The surface that the binder covers is largely helical, mixing arginines and acidic residues with small nonpolar patches, and it continues into a short proline and serine loop. It belongs to a WXG100 family type VII secretion target from Acrocarpospora, and the sequence used may be only one domain of that protein. The binder is an antibody Fv. Structures and binding effects are all computed, not measured, and may be mistaken.

Target sequence: MAETANPMHTALLDLRRRLRAELHVVEQALAKADQDMGGGLVWLGPEARRWRDDLGQRRTQIRRAADRLSIAIEDALAGQPSTVAESMADMYRRQMSGRL

Starting design: VH: DVQLQESGPSLVKPSQTLSLTCSVTGDSKSSNSLSWIRKFPGNRLEYMGFVDNSGSAFYNPSLKSRISITRDTSKNQYYLDLNSVTTEDTATYYCANKRLEYWGQGTLVTVSA VL: DIVLTQSPATLSVTPGNSVSLSCRASQSIMFFLHWYQQKSHESPRLLIKYASILESGIPSRFSGSGSGTDFTLSINSVETEDFGMYFCQQSYDDLTTFGGGTKLEIK

Predicted complex (target, then binder):
């Protein structure tokens, strides 16, 4: 019985790579925004402080969502072998083609 | 509940092959991956590699020329073979699932002439 | 290889006090950092996964924080059963690595 690369495992690895790249970009953009707002410099007025606090909350929410997605990918990877039988590979290819 | 238990010789001579078995018992999913980890004297831990539920393996590059990790699905057993051992391979050897969530009790293997 | 540096090597504490253990990675590992406890003659026990998620069955006096390269394990009100070795482990890279450990001992 021939074993072939598991398309689901390959797709999950690609998704992990993509997510990590996107999170890096987001983290850099948020760090730049914090730096542009004076990253520890004294801000004038209560409106500036309120905006800074809101930015912090949004950053935390985005990070939590990304963490949950990253963990879900790791869980899915742990459940997928690197190779499967051809019949299983064909099934996964159909699933990933969007045919529902 | 999943339980892991290592077994094999406690003493191996230099240049021989160290061979260990990890037996898996208890309630587990049919597609488990299994890792081997060792702890040297002085509390240094080293990840050795894993075998996935298809039988494919990943090895620590530092061991790649000497290591083999395999499985026998009919016996629910996993094997570690480490060739050409030296005294530097003296360690406590553990098996664990791939995510290192549950570990066996460990078995001390001494490599000595 | 990703190197994890734990500090201090030994930490002496009186039961009831709180402590923090440090793990620093040689490159960003995001939040893929896990903490283990190993008591004498026992196997490693997972405490914290993904930097801050408490493993089921672990007392709530344990907590973890950090991301990127700097991580902390905190034990609030240390109990006598908490003494032993603590290791960090990263799962960011295909090759998993461990820190050198911190020994928590009674003062």
């Amino acid at each position: 019985m021939a074993e072939t690369a598991n398309p689901m495992h390959t797709a999950l690895l690609d998704l992990r790579r993509r997510l990590r790249a996107e999170l890096h970009v987001v983290e850099q953009a948020l760090a730049k925004a914090d730096q542009d707002m004076g990253g520890g410099l004294v801000w004038l007025g209560p409106e500036a402080r309120r905006w800074r606090d809101d930015l912090g909350q949004r950053r935390t929410q985005i990070r939590r969502a990304a963490d949950r997605l990253s963990i879900a990918i790791e869980d899915a990877l742990a459940g997928q072998p690197s190779t499967v039988a051809e019949s299983m590979a064909d099934m996964y290819r159909r699933q990933m083609s969007g045919r529902l | 509940d999943v339980q892991l238990q290592e077994s094999g010789p406690s003493l191996v001579k230099p240049s021989q092959t160290l061979s260990l078995t990890c037996s898996v018992t208890g309630d587990s999913k049919s597609s488990n991956s299994l890792s081997w980890i060792r702890k040297f004297p002085g509390n240094r831990l080293e990840y050795m590699g894993f075998v996935d539920n298809s039988g494919s393996a990943f090895y620590n590059p530092s061991l790649k020329s000497r290591i083999s990790i395999t499985r026998d699905t009919s016996k629910n057993q996993y094997y570690l073979d480490l060739n050409s051992v030296t005294t530097e391979d003296t360690a406590t050897y553990y098996c664990a699932n791939k995510r290192l969530e549950y570990w066996g009790q460990g078995t001390l293997v001494t490599v000595s002439a | 290889d990703i190197v994890l540096t734990q500090s201090p090597a030994t930490l002496s504490v009186t039961p009831g006090n709180s402590v923090s253990l440090s793990c620093r990675a040689s490159q960003s590992i995001m939040f893929f950092l896990h903490w283990y406890q190993q008591k004498s003659h026992e196997s490693p026990r997972l405490l914290i996964k993904y930097a801050s998620i408490l493993e089921s069955g672990i007392p709530s006096r344990f907590s973890g924080s950090g991301s990127g390269t700097d991580f902390t394990l905190s034990i609030n009100s240390v109990e006598t059963e908490d003494f032993g070795m603590y290791f960090c482990q990263q799962s960011y890279d295909d090759l998993t690595t461990f820190g050198g450990g911190t020994k928590l001992e009674i003062k």

Heavy and light chain residues carry the prefixes H: and L:, and target residues carry none. Numbering runs sequentially along each chain and follows no antibody scheme. At the outset, CDR-H2 lies against Pro81, Ser82 and Thr83, CDR-H3 reaches Asp75 and Ala78, and the light chain covers Arg20 and the helical stretch from Asp67 to Glu74. Each round is compared with the current lead, initially the starting design.

The first round introduces H:S56N, and the prediction, in a word, is better. In CDR-H2, H:Ser56 hydrogen bonds to Ser82 alone, whereas asparagine reaches both Ser82 and Thr83, plausibly because its longer amide offers a separate donor and acceptor. Nearby, H:Ser54 trades its contacts with the Thr83 side chain for a bond to that residue's backbone. This variant becomes the current lead.

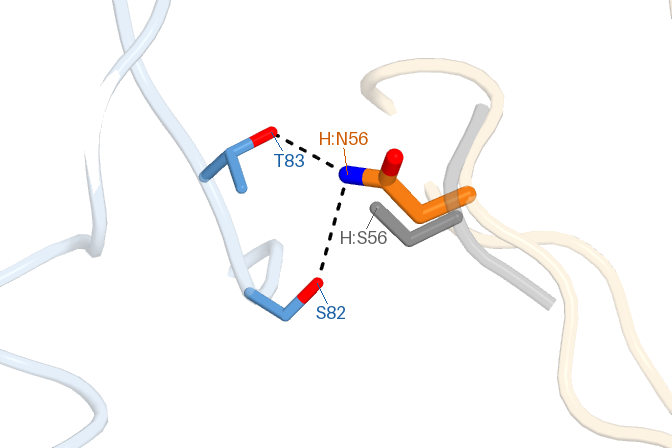
Mutation H:S56N beside Ser82 and Thr83, with the old side chain in gray, the new one in orange and target residues in blue. Here and below, any dashes link polar atoms that lie close in one sampled model; some don't hold up in repeat predictions, and the text doesn't count them.

As a result of H:D52E, predicted affinity roughly holds. Glutamate keeps the aspartate's packing on Pro81 and its hydrogen bonds to the side chain and backbone of Ser82, and adds packing on Ser82. The pose shifts, however, breaking the bond from H:Ser54 to Thr83 and a salt bridge from L:Asp94 to Arg16. Gains and losses appear to cancel, and H:Asp52 stays.

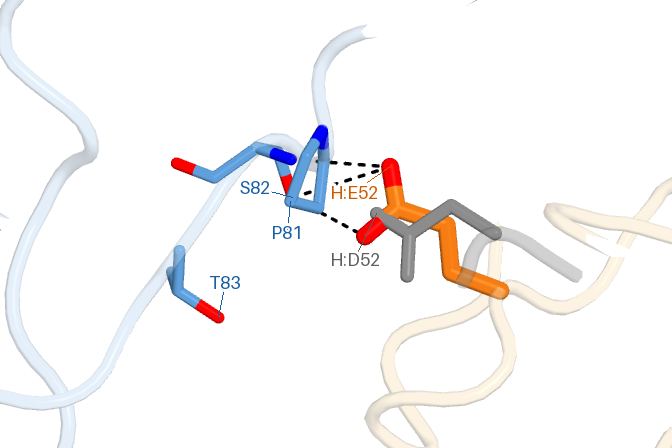
Mutation H:D52E with Pro81, Ser82 and Thr83.

The variant H:R99Y shows a large predicted loss of affinity. H:Arg99, in CDR-H3, forms a salt bridge with Asp75 and packs on Ala78, while the tyrosine variant cannot be placed reliably on the target. A neutral ring cannot reproduce the charge pairing, which is the likely cause. The arginine is retained.

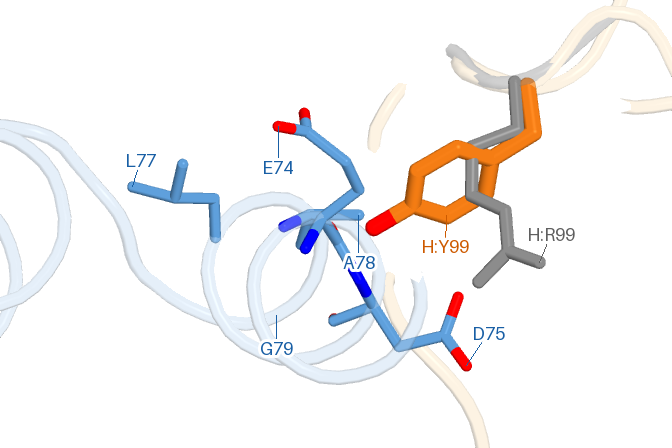
Mutation H:R99Y, overlaid on the earlier design's pose, near Glu74, Asp75 and Ala78.

Adding H:S33K and L:Y50E together should make binding much weaker. H:Ser33 in CDR-H1 only grazes Ala78, and L:Tyr50 in CDR-L2 rests on Ile71. The double mutant has no dependable binding mode. Glutamate would bring negative charge to an already acidic helix, and lysine might crowd the interface, but the two effects cannot be separated. Neither mutation is kept.

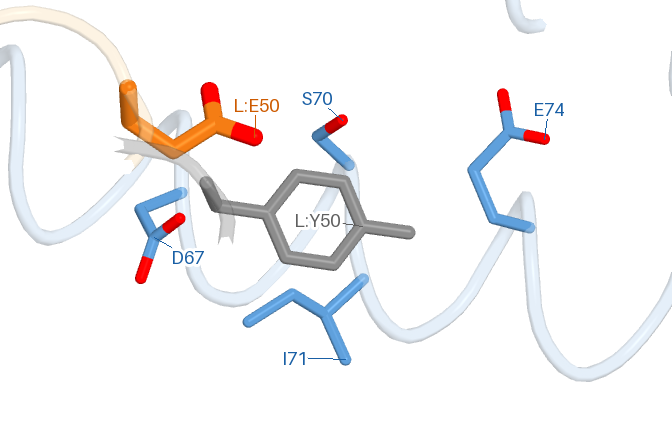
Mutation L:Y50E near Asp67, Ile71 and Glu74.

L:M30Y probably leaves the binder holding the target less tightly. In the current lead, this CDR-L1 methionine lies against Arg20 and Leu23. Tyrosine keeps Leu23 and gains packing and a hydrogen bond with His24, but leaves Arg20. A flexible chain may follow this surface better than a rigid ring, despite the extra bond. L:Met30 remains.

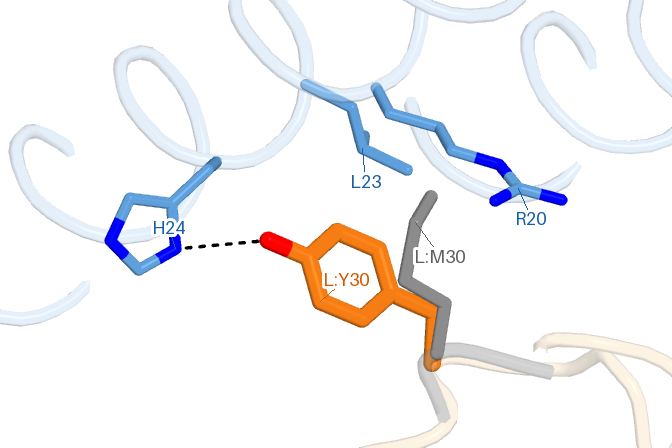
Mutation L:M30Y with Arg20, Leu23 and His24.

For the pair L:I53T and L:Y92A, the prediction is far worse. L:Ile53 in CDR-L2 is only marginally in contact with Ile71, whereas L:Tyr92 in CDR-L3 packs on Arg20 and hydrogen bonds to it through the binder's backbone. No convincing complex emerges for the variant. Loss of the ring is the more obvious suspect, though this round does not isolate it, and both mutations are dropped.

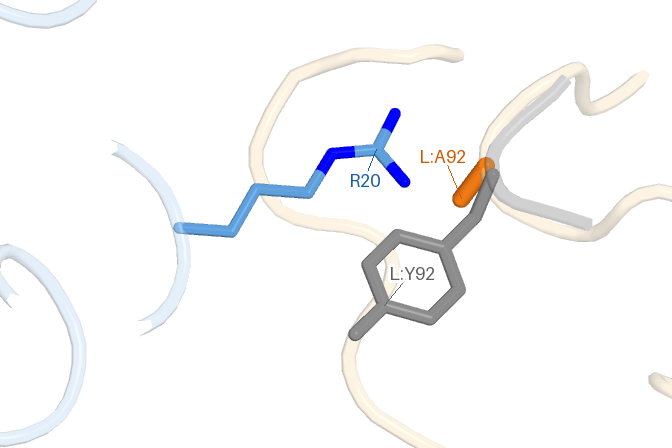
Mutation L:Y92A beside Arg20.

With H:S54H, computed affinity falls sharply. The small H:Ser54 sits against Pro81 and bonds to the Thr83 backbone, and with histidine the position of the binder becomes uncertain. A stiff ring close to the main chain may be hard to accommodate at this edge of the site. The current lead stands.

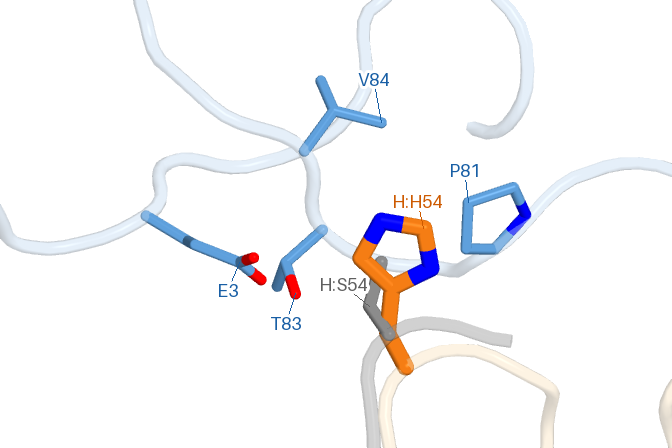
Mutation H:S54H among Glu3, Pro81, Thr83 and Val84.

The variant L:Y92E gives a predicted loss of affinity. The backbone hydrogen bond to Arg20 survives, but the side-chain packing disappears, and no salt bridge forms despite the opposite charges. New packing of L:Tyr50 on Glu74 does not compensate. Arg20 seems to favor a broad aromatic face here, so the tyrosine is kept.

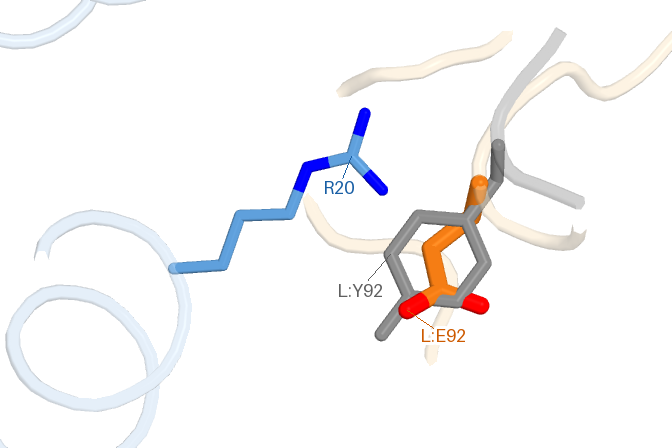
Mutation L:Y92E beside Arg20.

Introducing H:N56T with L:F31E should weaken binding greatly. H:Asn56 bridges Ser82 and Thr83, and L:Phe31 in CDR-L1 covers Asp67 and Ser70. The altered binder finds no well-defined placement. Threonine may be too short to span both partners, and glutamate may be repelled by Asp67. Either could be responsible, and the pair is set aside.

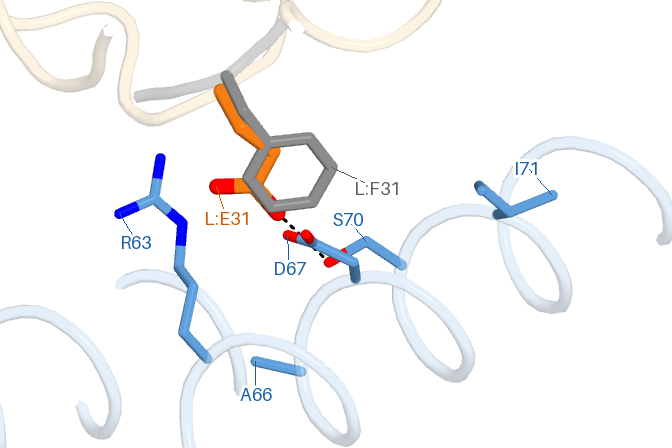
Mutation L:F31E near Arg63, Asp67, Ser70 and Ile71.

L:F32I is expected to make the binder grip the target more tightly. Phenylalanine at this CDR-L1 position touches Arg20 and Glu74, and isoleucine touches only Glu74. L:Tyr50, however, now packs on Glu74 and hydrogen bonds to Asp75. A more compact nonpolar side chain may let that tyrosine settle against the helix. The variant becomes the current lead.

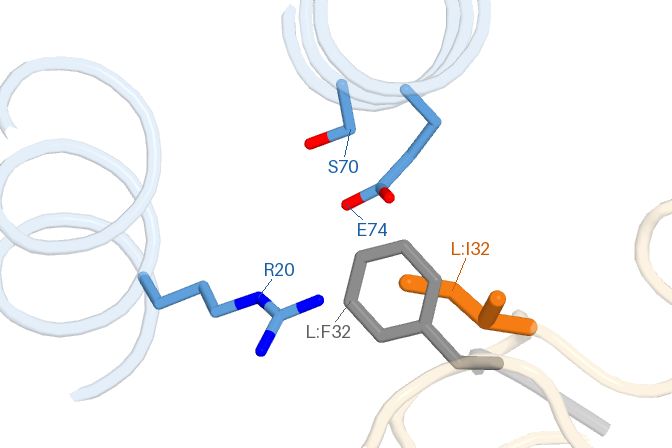
Mutation L:F32I with Arg20, Ser70 and Glu74.

The combination of L:I32T and L:I53V is, by prediction, much worse. L:Thr32 loses the packing on Glu74 and just brushes Arg20, while L:Val53 remains as peripheral to Ile71 as the isoleucine it replaces. L:Tyr50 loses its bond to Asp75 and L:Phe31 leaves Ile71, although L:Met30 gains contact with Leu23. The contacts point toward the smaller, polar threonine without proving it responsible. Both isoleucines stay.

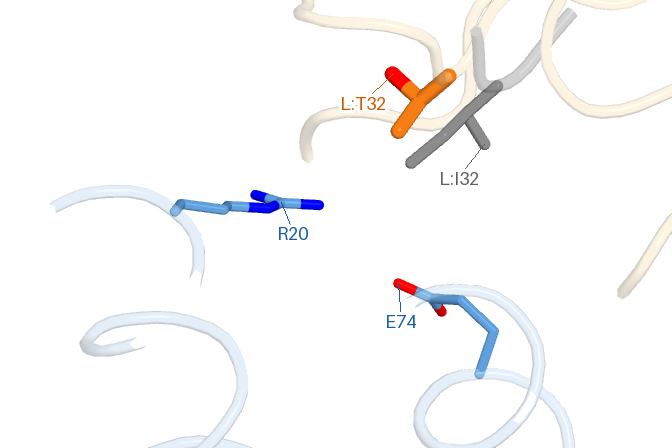
Mutation L:I32T with Arg20 and Glu74.

Following L:Y92Q, predicted affinity drops steeply. Glutamine removes the ring that lies on Arg20, and no trustworthy complex is obtained. This agrees with a preference for aromatic packing, although the contacts do not explain why glutamine fares worse than glutamate. The current lead is unchanged.

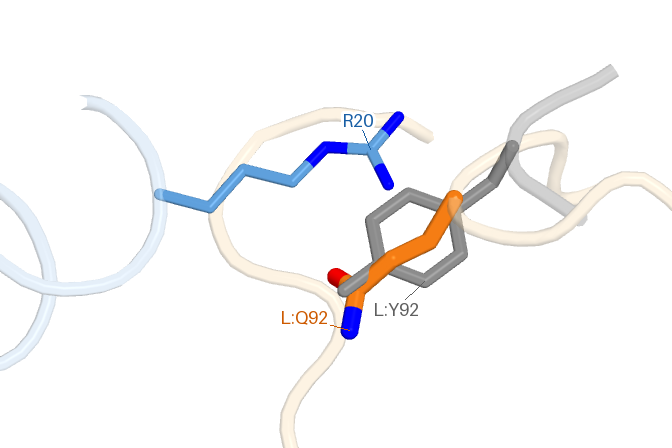
Mutation L:Y92Q beside Arg20.

The variant carrying H:N53Q and L:F31I shows a predicted gain in affinity. In CDR-H2, the longer glutamine packs on Pro81, which asparagine scarcely reaches. L:Ile31 keeps the phenylalanine's contacts with Asp67 and Ile71 but gives up Ser70, and L:Met30 moves from Arg20 to Leu23. Better coverage of the proline or a snugger aliphatic fit on the helix could account for the gain. Both mutations pass into the current lead, with neither credited individually.

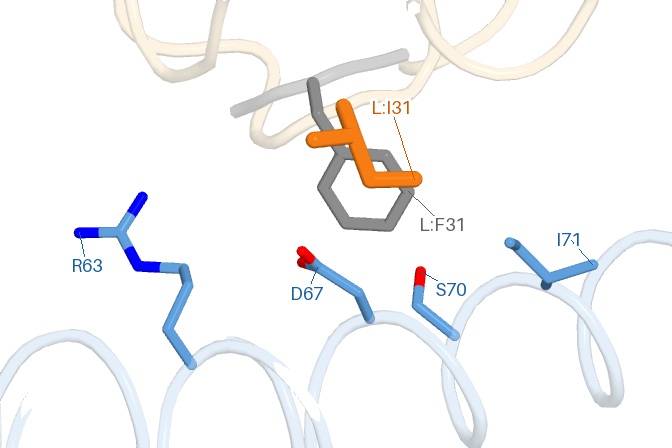
Mutation L:F31I with Asp67, Ser70 and Ile71.

Adding H:S54M should make little difference to binding. Methionine replaces the hydrogen bond to the Thr83 backbone with packing on Glu3, Pro81 and Val84, while H:Asp52 loses its bond to the Ser82 side chain. The exchange appears even, and it suggests that rigidity or polarity, more than size, counts against histidine here. H:Ser54 is retained.

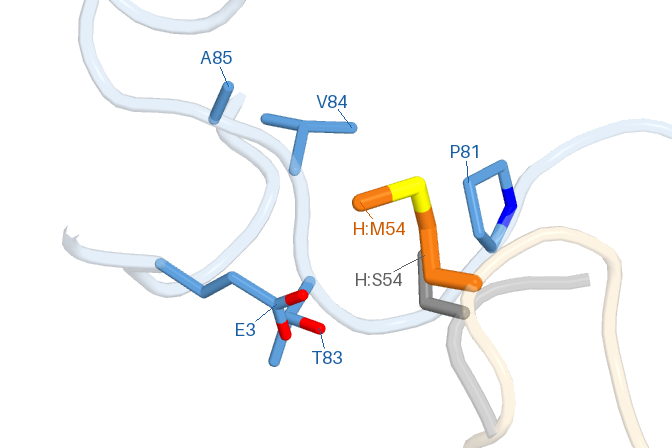
Mutation H:S54M among Glu3, Pro81, Thr83 and Val84.

Together, H:S54Y and L:Y92S probably leave the binder far less tightly bound. They remove the serine that bonds to the Thr83 backbone and the ring that covers Arg20, and the variant has no credible docked arrangement. Each resembles an earlier unfavorable mutation, so both may contribute. Neither is carried forward.

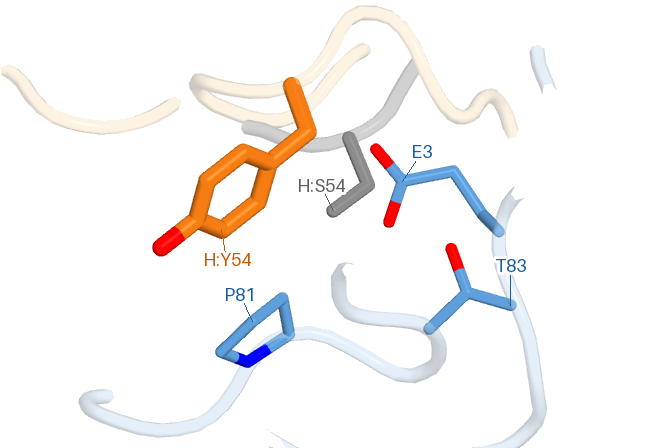
Mutation H:S54Y near Glu3, Pro81 and Thr83.

For H:S54G with L:Y50R, the computed verdict is much worse. Glycine lacks the hydroxyl that reaches Thr83, and arginine displaces a tyrosine that packs on Ile71 and Glu74 and bonds to Asp75. Although a positive charge might seem to suit this acidic patch, the complex is no longer reliably modelled. Lost ring packing or a looser CDR-H2 could be the cause, and the current lead stands.

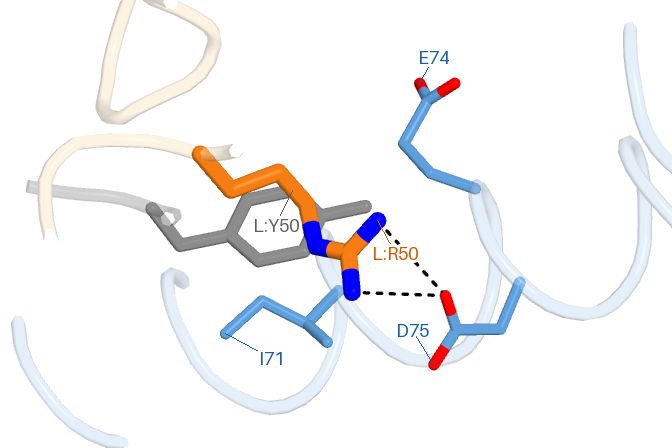
Mutation L:Y50R near Ile71, Glu74 and Asp75.

As a result of L:I32L, predicted affinity stays about level. Leucine packs on Glu74 just as isoleucine does, suggesting that size and nonpolar character matter more here than the position of the branch. L:Ile32 is kept.

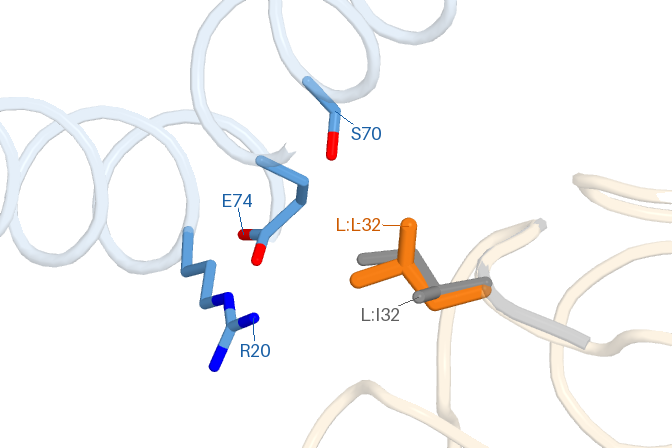
Mutation L:I32L with Arg20, Ser70 and Glu74.

The variant combining H:D52W and L:Y50E suffers a large predicted loss of affinity. Tryptophan replaces the carboxylate that bonds to Ser82 with a bulky ring, and glutamate puts a negative charge where tyrosine meets Ile71, Glu74 and Asp75. The binder's placement is left unresolved. Either mutation could plausibly disrupt it, and neither is adopted.

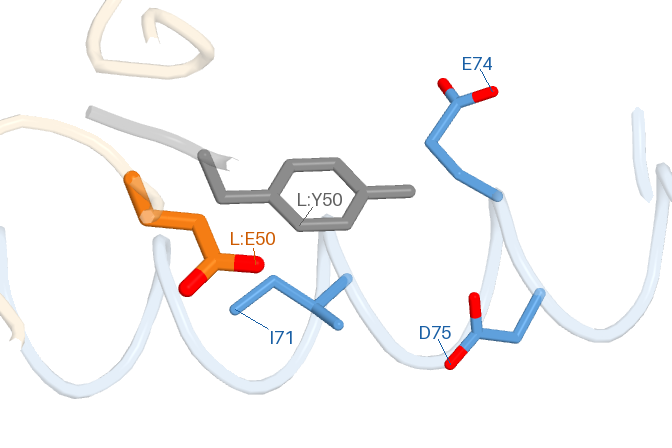
Mutation L:Y50E near Ile71, Glu74 and Asp75.

The best design overall is the one from round 13, carrying H:N53Q, H:S56N, L:F31I and L:F32I. It is predicted to bind far better than the starting design, with moderate confidence in the modelled interface.

Final design: VH: DVQLQESGPSLVKPSQTLSLTCSVTGDSKSSNSLSWIRKFPGNRLEYMGFVDQSGNAFYNPSLKSRISITRDTSKNQYYLDLNSVTTEDTATYYCANKRLEYWGQGTLVTVSA VL: DIVLTQSPATLSVTPGNSVSLSCRASQSIMIILHWYQQKSHESPRLLIKYASILESGIPSRFSGSGSGTDFTLSINSVETEDFGMYFCQQSYDDLTTFGGGTKLEIK

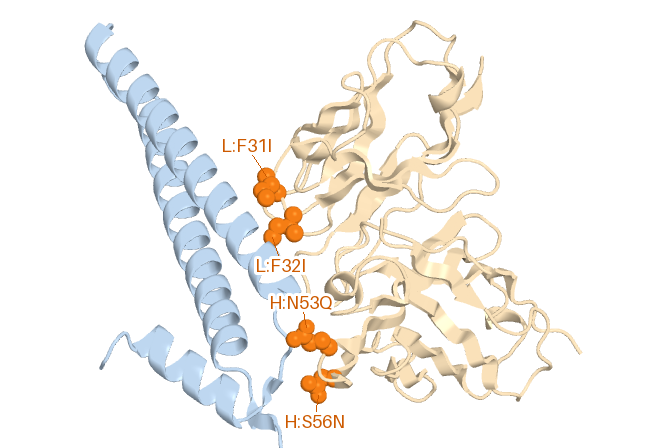
The whole final complex, with the target in pale blue, the binder in pale orange and side chains that differ from the start as orange spheres.

Against Pro81, Ser82 and Thr83, the predictions favor a largely polar CDR-H2: an acid at H:52, asparagine at H:56 to bond with both Ser82 and Thr83, and serine or a flexible methionine at H:54, where rings are best avoided. Glutamine at H:53 covers Pro81, though its benefit is seen only together with isoleucine at L:31.

Along the acidic helix, they favor arginine at H:99 to pair with Asp75, and medium-sized aliphatic residues on the light chain: isoleucine at L:31 against Asp67 and Ile71, and isoleucine or leucine at L:32 against Glu74. Tyrosine at L:50 supplies both packing and a hydrogen bond. Charged residues at L:31 or L:50 and threonine at L:32 appear only in poorly performing double mutants, so the case against them is suggestive.

Around Arg20 and Leu23, the predictions favor tyrosine at L:92, where every replacement tried fares worse, and methionine over tyrosine at L:30. L:Asp94 pairs with Arg16 and the framework residue L:Ser67 bonds to Arg63, but neither is tested by mutation. Above all, the modelled results advise against giving up close packing merely to match charges, since much of this charged surface is engaged by nonpolar and aromatic side chains.